Scientist: The target is an archaeal cell division protein FtsZ C-terminal domain-containing protein: MAKKVKDKEPVFIRKIKNKAVRDKVMNTIKFPRLVSLDSSDMKYILGKAKSTSIVSIKASPEKIVKILGQKLKKRGEVKGAILLLEGGTSMRLEELSYITGSVCKRLGPETNVIWGAGINGSMGKEISVDMILAG

The starting antibody Fv, numbered sequentially along each chain, is: VH: QVQLQQSGAELVKPGASVKLSCKASGYIFSNSYMHWVKQRPGQGLEWIGEILAGLGSTNYNQIFEGKATLTVDKSSTTAYLQLSSLTSEDSAVYYCARFLRSIGGMYYWGQGTSVTVSS VL: DIVMTQSPSSLTVTAGEKVTMTCKSSQSLPDDDDGLYPLTWYQQIPGQPPKLLIYWGSNRASGVPDRFTGSGSGTDFTLTISSVQAEDLAVYYCQNYDFGTYTFGVGTKLELK

A model of the two together, with the target as the first chain:
């Protein structure tokens, strides 16, 4: 049984200026996932971030990797990343590992990357990814 | 600092089982694969298998299926290798290693646990 | 199942000499358009755990001296030590990880005269 998030929003979340990022982080903490991230995991990546951004894609794994790769080629310094993946009941660990591994490879050994994954039974074969970048 | 601290040397009899531990610290355990590698005296490295700590999902080298069982305890951030039906061929040093996907390799290694199977 | 074949099995050289050892995979290793092959080199001093030297075919790990160079593509990969030092005496292993298994070569032992 997943633990309920506390009533108040953690301080590091309130300091996130990007509303889409702030909302996504809170939703992720509140709801259990197949591979879950909690508040301390999120703080590990976001707690000292000077800026944040989010990229959202719903596509096949191969297309996701291509699009995320393009987004990552010309970015500034990325100190941390969070990948939030969601798919239907047909989603496999190999697909999650493929997507997350590709991002880890492109960001290099100095960037902390964490990820969570959930099942959405209403989804087909595509996978949804939210990539939060911390600078 | 990432650290992998393995359990101490084992002297065991043929036919018994042994369970080796690898205590991990300094990183998000649940998001990482832990690998186990066997090395017999004077021999090369043999990959045993991997486990995704967050789910307990395993992938084994085929030659270790039925011999090795990988598990984790997420609350203590400890990975385990259980070896069953021990023979002299199981006498080896067993390493745990954290695979970093950003590097595509086993960057952090435990110190190794020596297992000696003798009658 | 992929096989990683290392040659030679051992090398004996004089300090300061250039050393080249090879690792061949039974299947072509894919690069992902960046020339980053899933091929890793490790150094193991007897009695110690392996130490990662080269990743993605040619990238040196932190703290690895410039005399170590990884190169190659497809099925053929090499590790070169431009001027062997006494501390380089070890067994060197290659490894591939991209085919659902994690396969080590049998190793190349480096010795000094």
């Amino acid at each position: 049984m997943a633990k309920k998030v506390k009533d108040k929003e953690p301080v590091f979340i309130r300091k996130i200026k990007n509303k889409a990022v702030r909302d996504k982080v809170m939703n992720t903490i509140k709801f259990p996932r197949l591979v879950s991230l909690d508040s301390s995991d999120m703080k590990y990546i976001l707690g000292k971030a000077k800026s944040t951004s989010i990229v959202s894609i719903k596509a096949s794994p191969e297309k996701i990797v291509k699009i995320l790769g393009q987004k990552l080629k010309k970015r500034g310094e990325v100190k941390g990343a969070i990948l939030l993946l969601e798919g239907g009941t047909s989603m496999r660990l190999e697909e999650l590992s493929y997507i997350t591994g590709s991002v880890c490879k492109r960001l290099g050994p100095e960037t902390n990357v964490i990820w969570g994954a959930g099942i959405n039974g209403s989804m087909g074969k595509e996978i949804s990814v939210d990539m939060i970048l911390a600078g | 600092q990432v650290q992998l601290q393995q359990s101490g040397a084992e002297l065991v009899k043929p036919g018994a089982s042994v369970k080796l531990s690898c205590k991990a610290s300094g990183y998000i355990f649940s998001n990482s694969y832990m690998h186990w590698v066997k090395q017999r005296p004077g021999q090369g490295l043999e990959w045993i298998g991997e486990i995704l700590a967050g789910l307990g999902s395993t992938n084994y080298n085929q030659i270790f299926e039925g011999k090795a069982t990988l598990t984790v305890d997420k609350s203590s951030t400890t990975a385990y290798l259980q070896l069953s039906s021990l023979t002299s061929e199981d006498s080896a040093v067993y390493y745990c290693a954290r695979f970093l996907r950003s590097i595509g390799g086993m960057y952090y290694w435990g110190q190794g646990t020596s297992v000696t199977v003798s009658s | 199942d992929i096989v990683m074949t290392q040659s030679p099995s051992s090398l004996t050289v004089t300090a300061g000499e250039k050393v080249t050892m090879t690792c061949k995979s039974s299947q072509s290793l894919p690069d992902d358009d960046d020339g980053l092959y899933p091929l890793t080199w490790y150094q193991q001093i007897p009695g110690q755990p392996p130490k990662l030297l080269i990743y993605w075919g040619s990238n040196r790990a932190s703290g690895v001296p410039d005399r170590f160079t990884g190169s190659g593509s497809g099925t053929d990969f090499t590790l070169t030590i431009s001027s062997v030092q006494a501390e380089d005496l070890a067994v060197y292993y290659c490894q591939n990880y991209d085919f659902g298994t994690y396969t080590f070569g049998v190793g190349t032992k480096l010795e000094l005269k």

What is the site like?

Colleague: It includes helical residues from L93 to R106, strand residues I114, W115 and A117, and loop residues L34 and V35. Every structure and outcome here is computed, with no binding measurements behind it. The starting Fv has no reliable placement, so its contacts are unknown.

Scientist: Round one changes VH S to D at position 30, Y to F at 33 and L to F at 55. What happens?

Colleague: The trio is disfavored by the calculation. The Fv remains unplaced, so no contacts explain why.

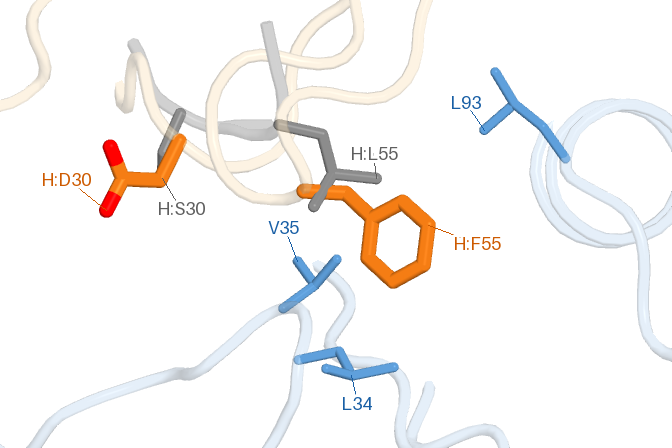
VH L to F at 55 and S to D at 30 near target L34, V35 and L93, with old side chains gray, new ones orange and target residues blue. Here and below, any dashes link polar atoms that lie close in one sampled model; the text counts only contacts that most of the models share.

Scientist: What about VH N to L at position 31, with VL L to D at 36?

Colleague: Predicted affinity decreases relative to the start, again without a dependable pose.

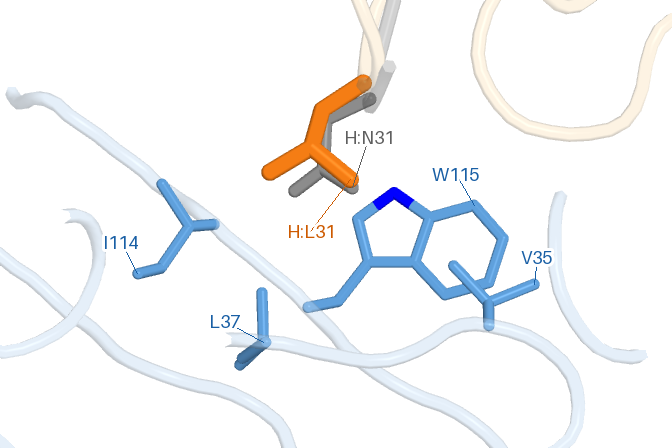
VH N to L at 31, with target V35, L37, I114 and W115.

Scientist: And VH L to K at position 55, with VL Y to P at framework position 55?

Colleague: That pair is inferior by the score and still unplaced. Proline might strain the framework, but that is conjecture.

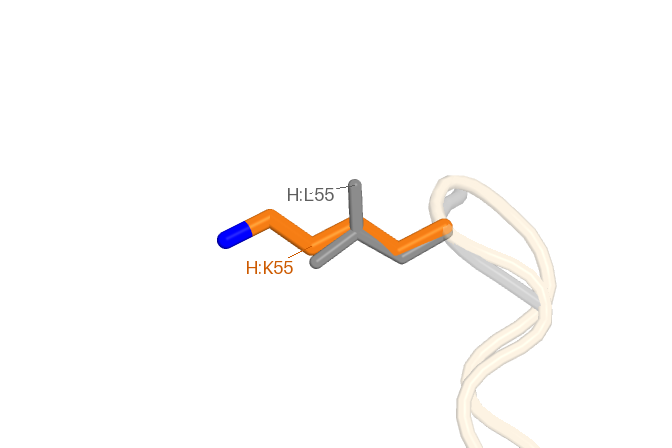
VH L to K at 55, with the old binder overlaid on the new pose and no target residue close enough to draw.

Scientist: Round four changes VL D to E at position 32, L to Y at 36 and Y to F at 55.

Colleague: It is predicted to be deleterious, with no trustworthy interface to interpret. The start remains the running best.

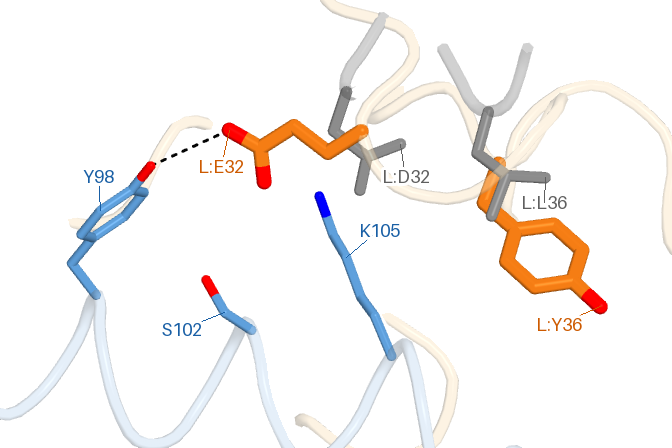
VL D to E at 32 and L to Y at 36, with target Y98, S102 and K105.

Scientist: What of VH R to W at position 101 in CDR-H3, plus VL D to W at 31 in CDR-L1?

Colleague: Predicted affinity increases, and this becomes the running best. A pose emerges, with VH W101 against target G101 and VL W31 against target S102 and K105. Small helix residues plausibly leave room for broad rings, though neither tryptophan is tested alone.

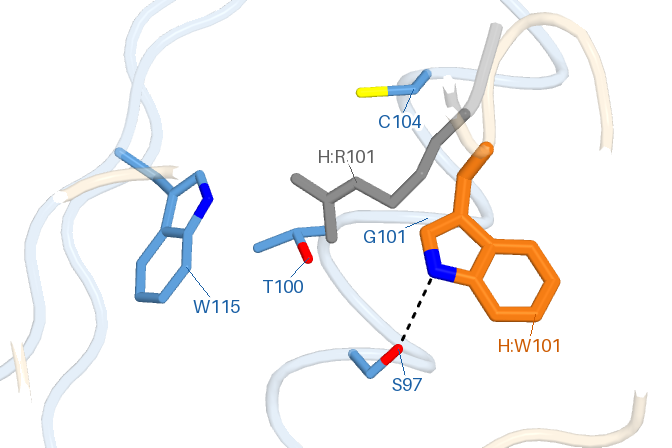
VH R to W at 101, with target S97, T100, G101, C104 and W115.

Scientist: Next come VH Y to F at position 33 and VL D to K at 32. The tyrosine contacts target L93, S97 and W115, while the aspartate has no lasting partner.

Colleague: The pair is superior by the score and carries forward. VH F33 keeps L93 and S97, VL K32 makes no consistent contact, and VL D34 switches its salt bridge from target R106 to K105. Dropping the hydroxyl may suit the nonpolar L93. Its failure in round one comes with different companions and no pose.

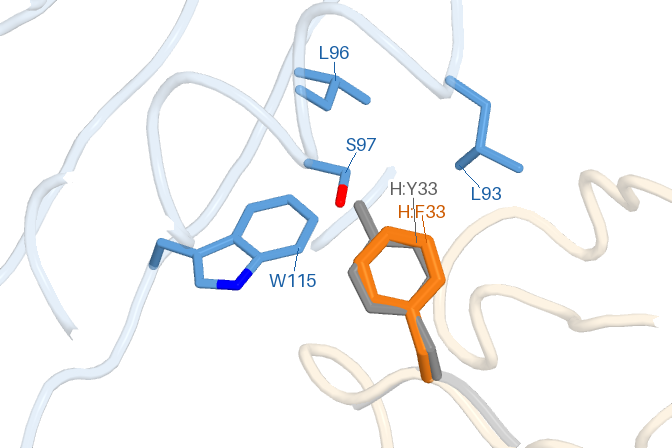
VH Y to F at 33, with target L93, L96, S97 and W115.

Scientist: Round seven changes VH L to A at position 52, VH L to I at 55 and VL W to Y at 31. VH L52 rests against target L93 and W115, VH L55 against L34 and V35, and VL W31 against K105.

Colleague: This is expected to be a much weaker binder, and the pose dissolves. Shrinking or reshaping three contact residues probably costs too much nonpolar burial, but the blame cannot be divided.

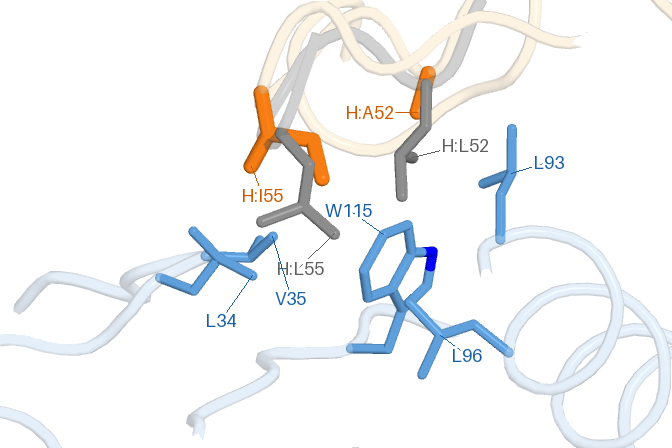
VH L to I at 55 and L to A at 52, with target L34, V35, L93, L96 and W115.

Scientist: What about just VL L to E at position 36? The leucine only grazes target K105.

Colleague: It is predicted to be beneficial and joins the running best. VL E36 forms a salt bridge with K105. Elsewhere, VL D33 gains target V65 and VL F99 loses target G101. Charge pairing is the likely reason. Aspartate in round two is no fair comparison, having a second change and no pose.

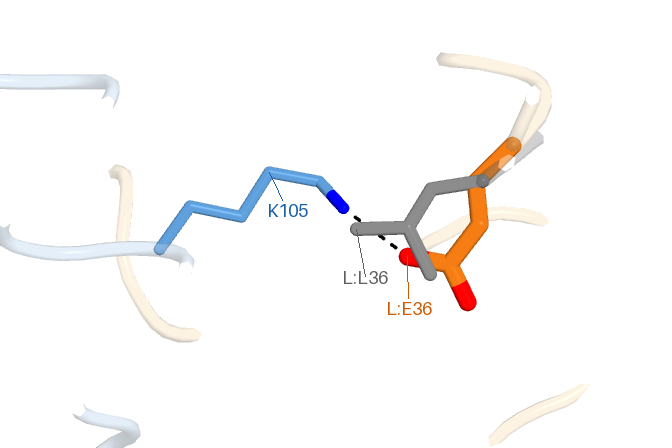
VL L to E at 36, with target K105.

Scientist: Then VL K to D at position 32 and A to Q at 61? The lysine now lies against target Y98, and the alanine has no regular contact.

Colleague: Predicted affinity decreases. Neither new residue holds onto the target. VL D33 gains a salt bridge to target R106 but loses V65, and VL D34 loses its bridge to K105. Lysine's long chain may suit the Y98 ring better than a short acid does.

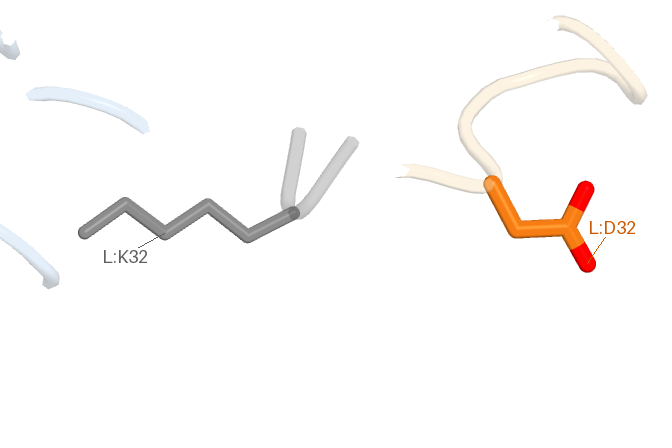
VL K to D at 32, with the old binder overlaid on the new pose and no target residue within drawing range.

Scientist: Round ten changes VH F to G at position 33, VL D to T at 34 and VL F to G at 99. VH F33 touches target L93 and S97, VL D34 pairs with K105, and VL F99 touches S97 and Y98.

Colleague: The calculation strongly disfavors it, and the placement becomes unreliable. Removing two rings and a charge together presumably leaves too little grip.

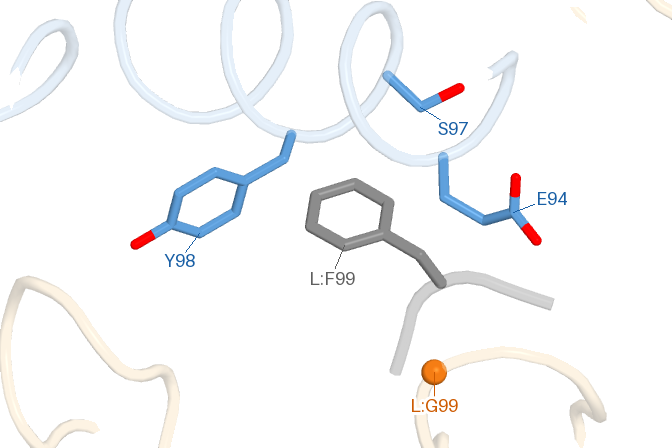
VL F to G at 99, with target E94, S97 and Y98.

Scientist: Now take VH L to F at position 55, VH S to G at 102 and VL F to S at 99. VH L55 meets target L34 and V35, VH S102 meets C104 and G108, and VL F99 meets S97 and Y98.

Colleague: This is expected to be a stronger binder and becomes the running best. VH F55 keeps both partners and adds target L96, W115 and A117. VH G102 brushes C104 and K105, VL S99 has no stable contact, and VL W31 loses K105. VH W101 gains S97, T100 and C104. The larger ring at 55 may fill the hydrophobic patch while the smaller residues let W101 settle, but no change is isolated.

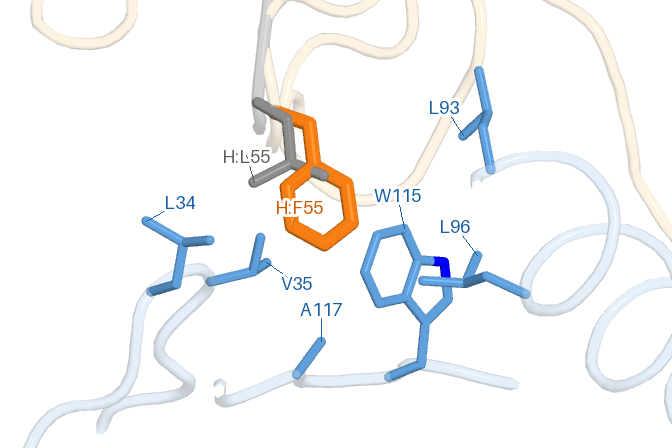
VH L to F at 55, with target L34, V35, L93, L96, W115 and A117.

Scientist: And VH A to P at position 53, where the alanine has no persistent target contact?

Colleague: It is predicted to be about neutral and is not kept. Proline also stays clear of the target, which may explain the tolerance, though VL D34 loses some contact with K105.

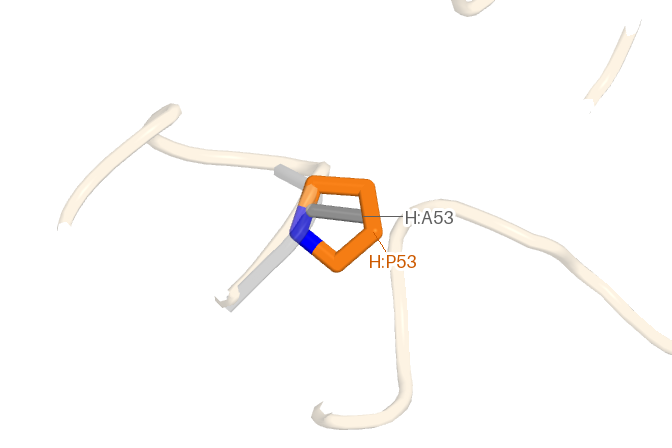
VH A to P at 53, with no target residue near enough to show.

Scientist: Round thirteen changes VH F to Y at position 33, VH I to Y at 103 and VL D to Y at 33. VH F33 contacts target L93, and VH I103 skims P109. VL D33 touches V65, Y98 and S102, with a backbone hydrogen bond to Y98 and a salt bridge to R106.

Colleague: Predicted affinity decreases sharply. VH Y33 hydrogen-bonds to target S97, VH Y103 leans on P109, and VL Y33 meets E62 and Y98. But the R106 bridge goes, as do VH N31's backbone bond to W115 and VH F55's contacts with L96 and A117. Those losses likely outweigh the gains.

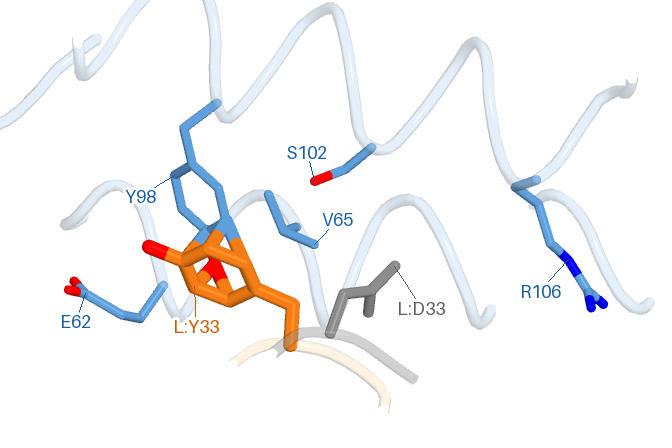
VL D to Y at 33, with target E62, V65, Y98, S102 and R106.

Scientist: What about VL G to S at position 100 in CDR-L3? The glycine has no sustained target contact.

Colleague: It is far inferior by the score. Serine makes no lasting contact either, yet the pose shifts. VH I28 moves from target D41 to Y44 and I45, VH F33 loses L93, and VH N31 loses its backbone bond to W115. Glycine may permit a loop shape that serine disturbs.

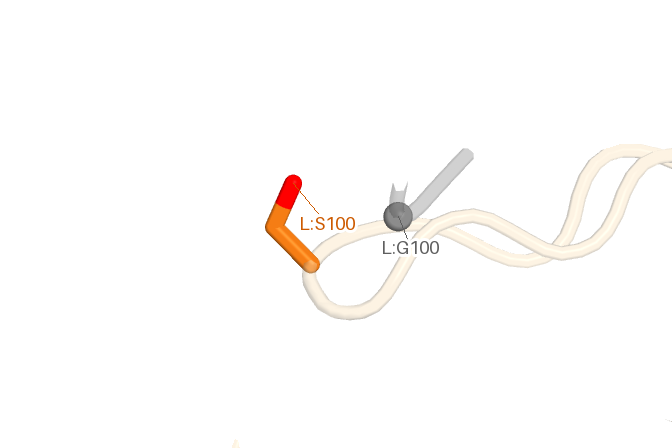
VL G to S at 100, with no target residue close enough to draw.

Scientist: Which design comes out best overall?

Colleague: The one from round eleven, far superior to the start by the score, with a moderately confident predicted interface: VH: QVQLQQSGAELVKPGASVKLSCKASGYIFSNSFMHWVKQRPGQGLEWIGEILAGFGSTNYNQIFEGKATLTVDKSSTTAYLQLSSLTSEDSAVYYCARFLWGIGGMYYWGQGTSVTVSS VL: DIVMTQSPSSLTVTAGEKVTMTCKSSQSLPWKDDGEYPLTWYQQIPGQPPKLLIYWGSNRASGVPDRFTGSGSGTDFTLTISSVQAEDLAVYYCQNYDSGTYTFGVGTKLELK

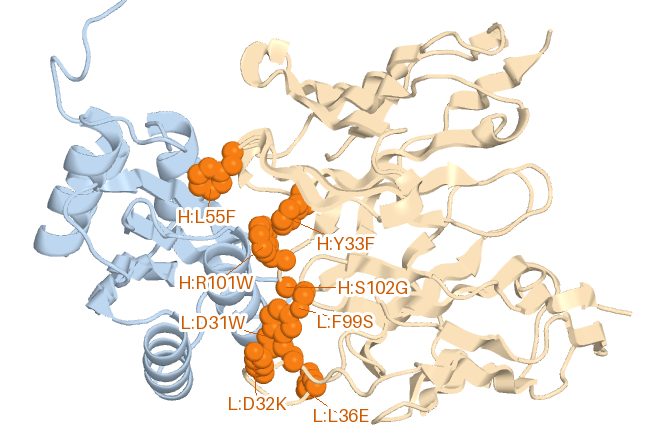
The whole final complex, with the target pale blue, the binder pale orange and side chains that differ from the start as orange spheres.

Scientist: So what does this target want?

Colleague: The predictions favor hydrophobic side chains at VH 33, 52 and 55, namely F, L and F, covering the patch around target L93 and W115. They favor tryptophan at VH 101 against the helix, with VH N31 hydrogen-bonding to W115. In VL, they favor W31 and K32 beside target Y98, and acids at 33, 34 and 36 facing R106 and K105. Small residues fit at VH 102 and VL 99. Avoid serine in place of VL G100 and, on the evidence of combined changes, shrinking the VH hydrophobic residues or removing those VL acids.